Q: A tryptophan on one strand stands out at this site on the target, a bacterial Imm33-like domain-containing protein. Here are the sequences.

Target: MTQPVLLGASRSIIDGSAEWPIHGLRHRAEGQTSGWYVWSGELSDADDFFQPWHHEHFLEQWPELAHLLDLPPGSRFLVAPGHEDHWEDPALLDV

Starting nanobody: QVQLVESGGGLVQPRGSLRLSCAASGFTVGDYNMSWYRQAPGKEREMVSTIYRKGDYTNYSDSVKGRFTISRDNAKNTVYLHMNSLKPEDTAVYYCNAPDTLDIPWGQGTQVTVSS

Predicted starting complex, target first:
Amino acid sequence: MTQPVLLGASRSIIDGSAEWPIHGLRHRAEGQTSGWYVWSGELSDADDFFQPWHHEHFLEQWPELAHLLDLPPGSRFLVAPGHEDHWEDPALLDV
Amino acid sequence: QVQLVESGGGLVQPRGSLRLSCAASGFTVGDYNMSWYRQAPGKEREMVSTIYRKGDYTNYSDSVKGRFTISRDNAKNTVYLHMNSLKPEDTAVYYCNAPDTLDIPWGQGTQVTVSS
């Protein structure tokens, strides 16, 4: 039996209303989490900005981003129409 | 110290122009995607333009597309917003920041007021 894998996603990612660009960052995996956080719009440190969401649901709603989830911990990405970038940020591994 | 200082705002007549500057210290702007945001009284802060760290790629909100130009001078560690054809609806405090992180404190912003 496979345990679900979780990521943090902003509300707009979950409800499908997200506007470009879409951002991601990956901390170290912990427990059931992959360490991914994905959002659109202004980033916030509000406690409820990111909600837990299954990887399976994210892949169903955002299949064009699926290849980015293979990037290792410490990775960041930004995607917009006609533009995709990813890079390493070692500071993400210290959280 | 990591700091952003916005400047160049002021009172301008409709159809006028302004150039905003965002001077950074304590980090290199060329290593980040950088955005201009604005916040009008009683409204949420909104992104108006982004210049991407890779290449000369830029993005604009529909409300400013064709009127505003974002640029970056890495030698001066500064991002600019050149605003043309200004409208009263552009009245706001303008801020710059990196959209990918919370590690960079917001500056004080610079007030742009377009007379009605």

How does the nanobody meet the site?

A: Its CDR2 lies against that tryptophan, the target's Trp87, and nearby Asp85 and His83. CDR1 touches Leu78, while CDR3 reaches His23, Arg76 and the loop around Leu43. All structures and binding outcomes here are computed, not measured. Numbering is sequential along each chain, with no antibody scheme. Changes are always in the binder, and the residues they touch are the target's.

Q: Take R53W with D100K. In CDR2, Arg53 forms a salt bridge with Asp85 and rests on Trp87. In CDR3, Asp100 touches Trp87 and hydrogen-bonds with His23 and Arg76. How does this candidate fare?

A: It is predicted to fare far worse, with no reliable placement. Losing the salt bridge or bringing a positive charge near Arg76 could each be responsible.

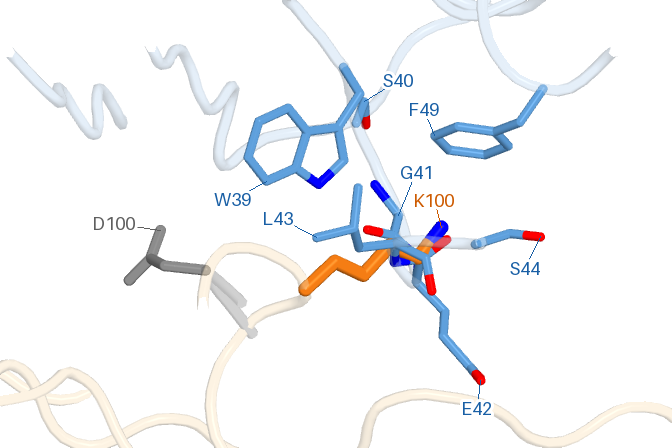
D100K, laid onto the earlier pose near Trp39, Glu42 and Leu43, with the old side chain gray, the new one orange and target residues blue. These views use one predicted model apiece and draw its polar contacts as dashes; a bond that most other predictions lack is treated as absent in the text.

Q: Asp103 in CDR3 has no steady contact. Is D103R beneficial, detrimental or neutral?

A: Beneficial in the prediction, so it becomes the baseline, the best design so far. Arg103 reaches Asp89 for a salt bridge, which may outweigh sitting near the like charge of Arg76.

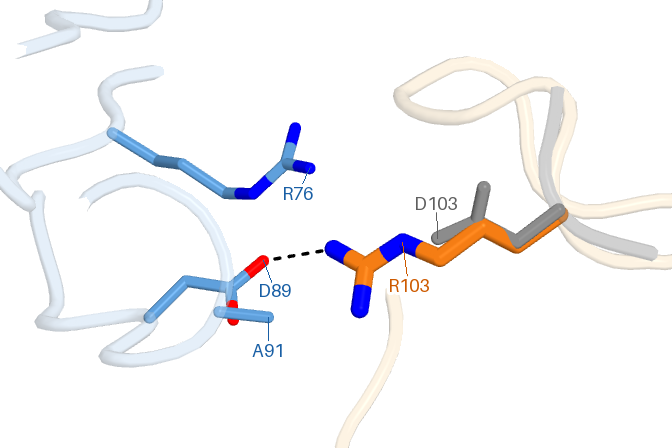
D103R beside the target's Arg76, Asp89 and Ala91.

Q: How is binding affected by R103K, replacing that partner of Asp89?

A: Negatively, by prediction. Lys103 only grazes Ala91 and makes no bridge, so positive charge alone seems insufficient.

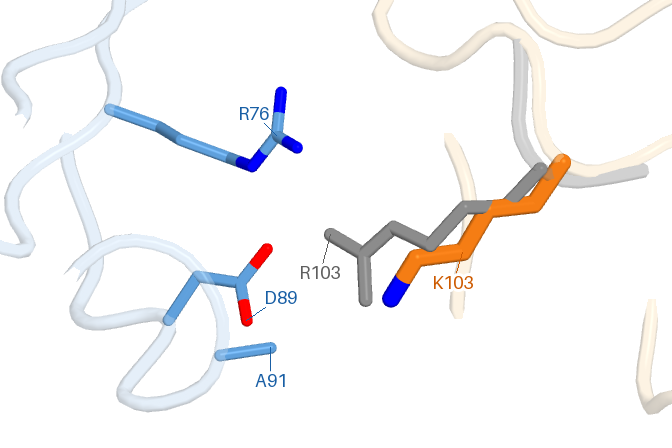
R103K with Arg76, Asp89 and Ala91.

Q: R53L replaces the arginine at Asp85 and Trp87, while T101S alters a CDR3 threonine brushing Leu43 and Arg76. How does the pair fare?

A: Far worse in the model, which cannot place it confidently. Leucine cannot form a salt bridge, a plausible cause, though the serine may contribute.

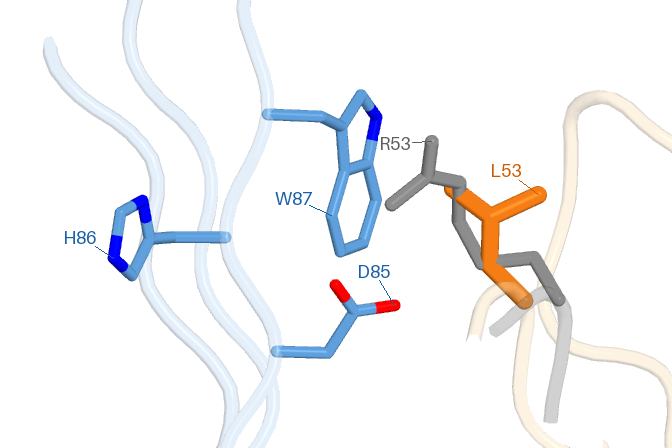
R53L near Asp85, His86 and Trp87.

Q: What label suits N33W with R103N? Asn33 in CDR1 rests against Leu78, and Arg103 pairs with Asp89.

A: Strongly detrimental, as predicted, with no dependable pose. Tryptophan may be too bulky there, but the arginine goes too, so the cause is unresolved.

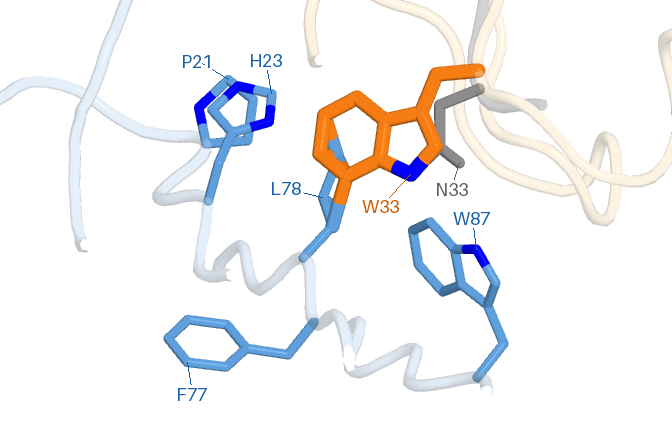
N33W among His23, Leu78 and Trp87.

Q: Leu102 in CDR3 lies along Leu43, Ser44 and Asp45. What does L102T do to binding?

A: It is predicted to weaken it. Thr102 keeps those neighbors and adds a hydrogen bond to Asp45, but the binder's Arg103 loses Asp89. The new bond apparently cannot make up for that and a smaller nonpolar surface.

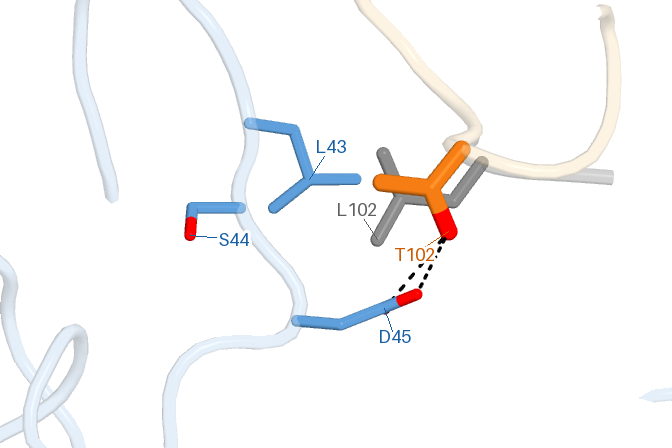
L102T against Leu43, Ser44 and Asp45.

Q: How does L102P fare, replacing the same leucine on that loop?

A: Far worse, the prediction says, and its position is uncertain. Proline is shorter and restricts the backbone, which may distort CDR3.

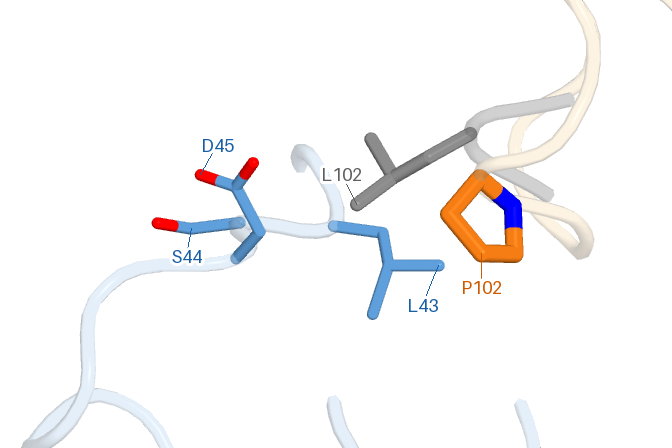
L102P beside Leu43, Ser44 and Asp45.

Q: Tyr52 in CDR2 touches Leu78, Ala80 and His83. Which label goes with Y52F?

A: Beneficial, as computed, and it joins Arg103 in the baseline. Phe52 contacts Pro21, Leu78, Val79 and His83, and the binder's Asn59 now reaches Pro21. This largely nonpolar patch probably prefers the ring without its hydroxyl.

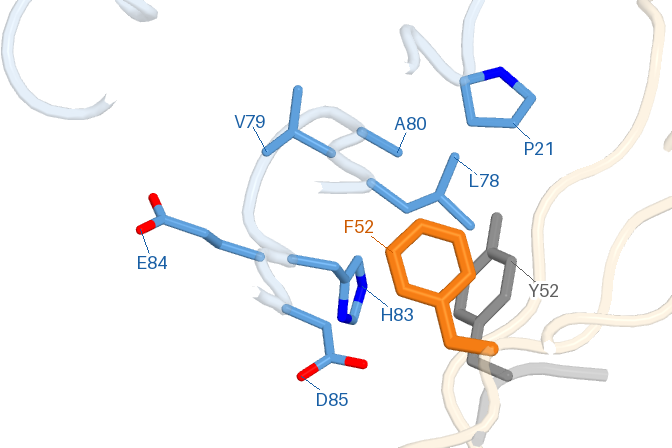
Y52F with Pro21, Leu78, Val79 and His83.

Q: How is binding affected by R53G with D100G, replacing the arginine at Asp85 and the aspartate at His23 and Arg76?

A: Very negatively in the model, with no trustworthy pose. Glycines remove both side chains and may loosen both loops, though their separate effects are unknown.

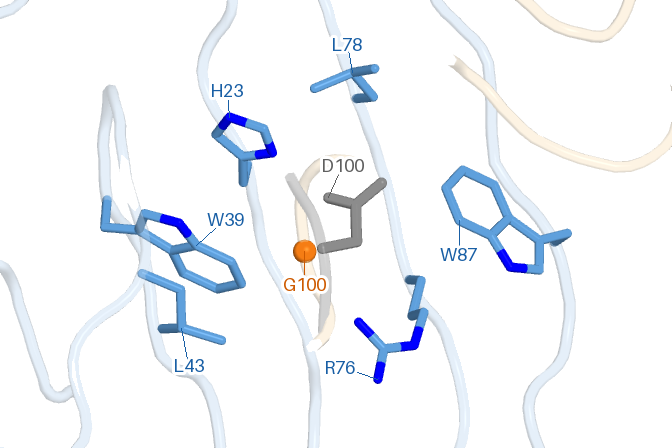
D100G near His23, Trp39, Arg76 and Trp87.

Q: In CDR3, Pro99 sits against His23 and Thr101 skims Leu43. How does P99V with T101P fare?

A: It is expected to fare far worse. Val99 touches His23 and Leu78, Pro101 has no steady partner, and the binder's Asp100 loses its hydrogen bonds with His23 and Arg76. Moving the proline may reshape the loop, a cost that new contacts elsewhere do not offset.

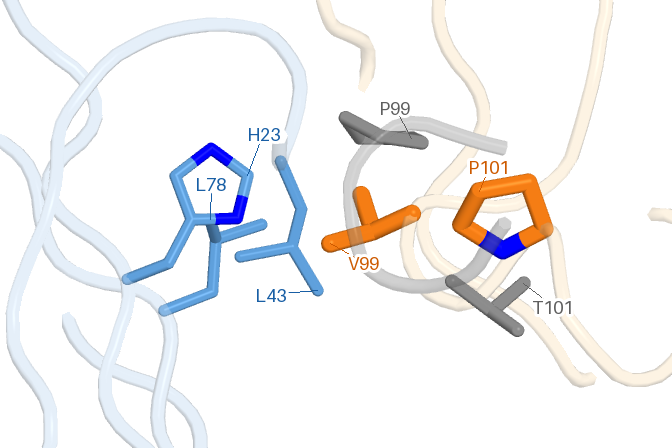
P99V and T101P with His23, Leu43 and Leu78.

Q: How would you label N33S, replacing the asparagine against Leu78?

A: Neutral by prediction, so the baseline stands. Ser33 only grazes Leu78, suggesting that asparagine contributes little. The binder's Arg103 also loses Asp89 without evident cost, which casts doubt on that bridge's importance.

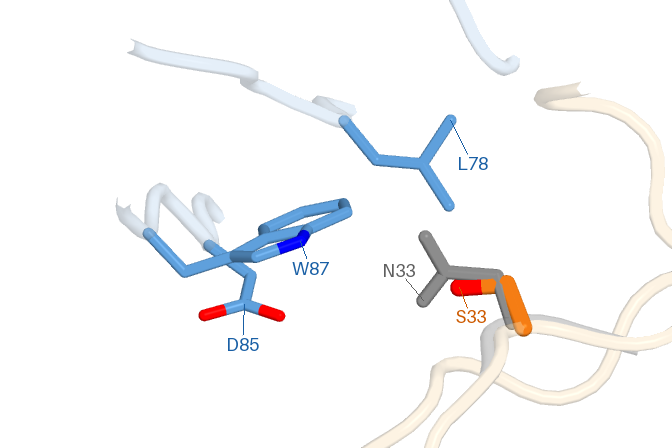
N33S near Leu78, Asp85 and Trp87.

Q: Phe52 covers Pro21, Leu78, Val79 and His83. How does F52M affect binding?

A: Negatively, as modelled. Met52 keeps all but Pro21, and the binder's Lys54 no longer lies against Asp85. A flexible chain probably fills this patch less well than a flat ring.

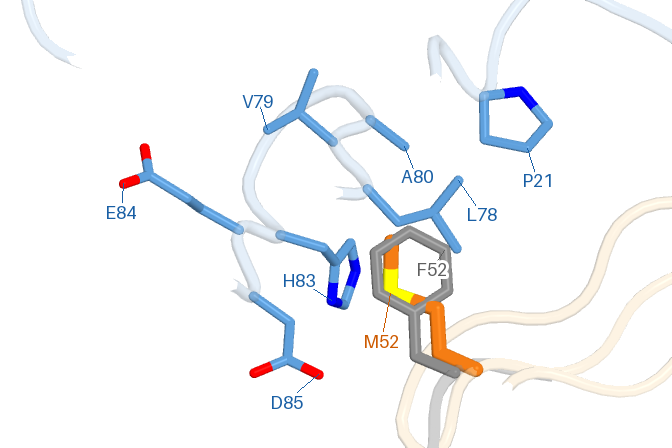
F52M with Pro21, Leu78, Val79 and His83.

Q: How does N33P with R103E fare? Asn33 touches Leu78, and Arg103 bridges to Asp89 close to Arg76.

A: Far better in the prediction, and both changes enter the baseline. Pro33 contacts Leu78 and Trp87, while Glu103 has no steady partner. The binder's Pro99 gains a backbone hydrogen bond with Leu43, Met47 reaches Glu42 and Tyr57 reaches Pro21, although Asp100 lets go of His23 and Trp87. Proline may suit the nonpolar surface, and glutamate removes a like charge near Arg76, but neither can be credited alone.

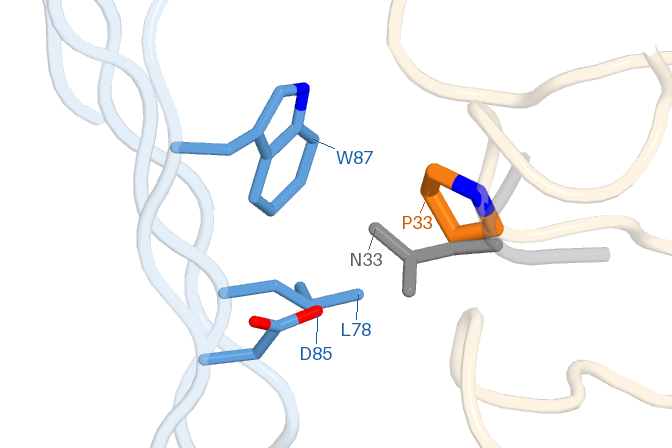
N33P beside Leu78, Asp85 and Trp87.

Q: Which label fits F52W, replacing the phenylalanine over Pro21, Leu78, Val79 and His83?

A: Strongly detrimental, as computed. Trp52 adds Ala80, Glu84 and Asp85, but the binder's Asp56 loses a hydrogen bond to His83, Tyr57 leaves Pro21 and Met47 leaves Glu42. The larger ring seems to push its neighbors out of place.

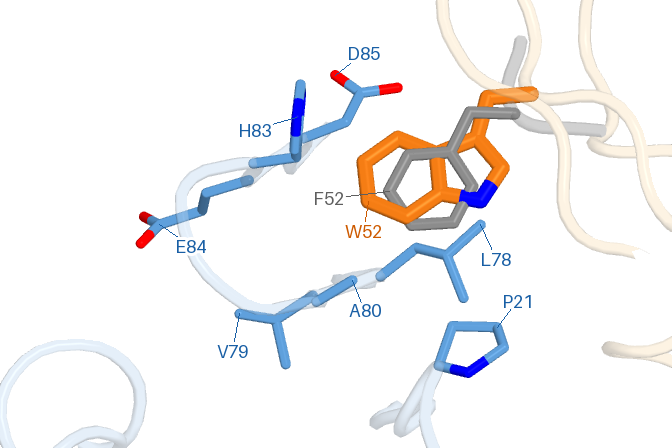
F52W with Pro21, Leu78, His83 and Asp85.

Q: Asp56 in CDR2 hydrogen-bonds with His83. Asp100 now touches Trp39 and holds Arg76 by a salt bridge and a backbone hydrogen bond. What do D56Q and D100K do to binding?

A: They are predicted to weaken it greatly, leaving no credible pose. Lysine would likely repel Arg76, though glutamine may also disturb the bonding to His83.

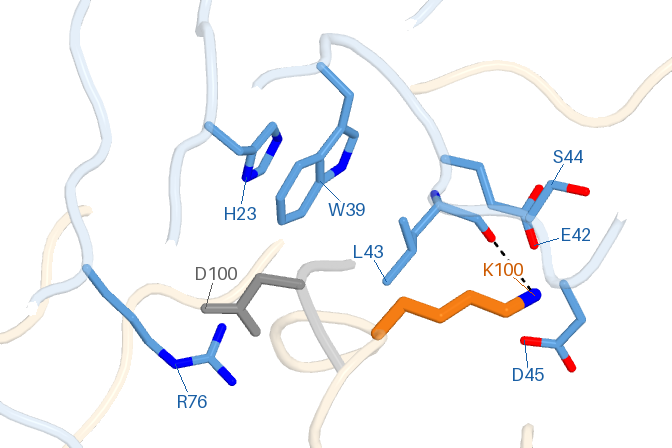
D100K near His23, Trp39 and Arg76.

Q: How does P33R with P99N fare? Pro33 touches Leu78 and Trp87, while Pro99 touches His23 and bonds to Leu43's backbone.

A: Far worse in the model, with its placement unresolved. Both loops lose a rigid ring, and arginine may crowd a nonpolar spot. Either change could be the cause.

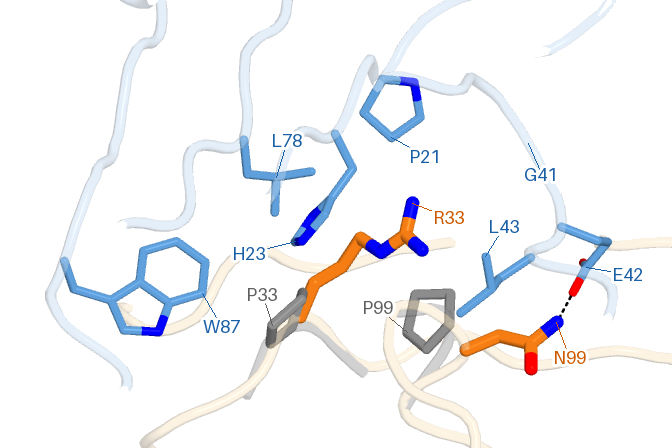
P33R and P99N with His23, Leu43, Leu78 and Trp87.

Q: Leu102 lies against Leu43 and Asp45. What label does L102I get?

A: Neutral, by prediction, and leucine stays. Ile102 touches the same residues, so similar nonpolar bulk appears to serve equally well.

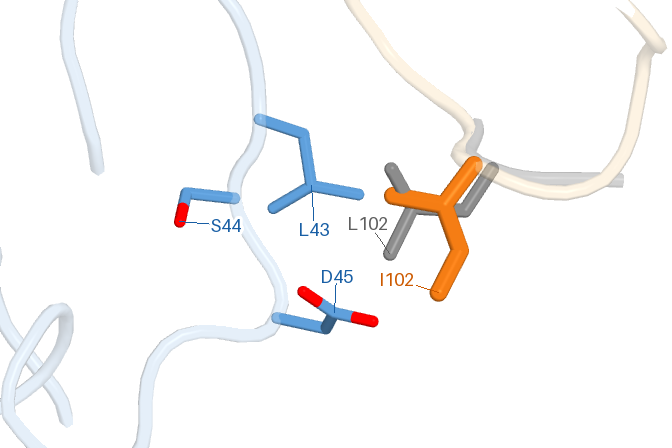
L102I against Leu43, Ser44 and Asp45.

Q: Which design is best overall?

A: The one carrying N33P, Y52F and D103E relative to the start, with position 103 having passed through arginine. It is predicted to bind far better than the starting nanobody, with a confidently modelled interface.

Final design: QVQLVESGGGLVQPRGSLRLSCAASGFTVGDYPMSWYRQAPGKEREMVSTIFRKGDYTNYSDSVKGRFTISRDNAKNTVYLHMNSLKPEDTAVYYCNAPDTLEIPWGQGTQVTVSS

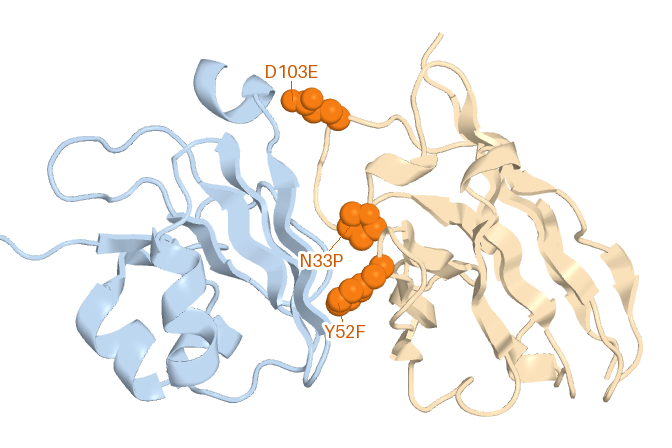
The final complex, with the target pale blue, the binder pale orange and side chains that differ from the start as orange spheres.

Q: What does this target want from a binder?

A: The predictions favor a fitted nonpolar core surrounded by matched charges. At binder position 52, phenylalanine suits the target's Pro21, Leu78, Val79 and His83 better than tyrosine, methionine or tryptophan. Position 102 favors leucine or isoleucine against the Leu43 loop, over threonine or proline. Compact Pro33 fits against Leu78 and Trp87, though its gain is shared with Glu103, which needs no steady contact in the best design.

Around that core, the predictions favor keeping the binder's Arg53 at the target's Asp85 and Trp87, Asp100 at Arg76, Asp56 at His83, and Pro99 at His23 and Leu43. Every candidate replacing them does far worse, but always with two changes at once, so their individual weights are uncertain. In the framework, the binder's Tyr37, Arg45 and Met47 meet the target's Glu42, and their alternatives are untested.

The predictions argue against oversized side chains at 52 and probably 33, lysine at 100, and new prolines at 101 or 102. Extra contacts alone are a poor guide, since a side chain that touches more of the target can cost its neighbors their hold.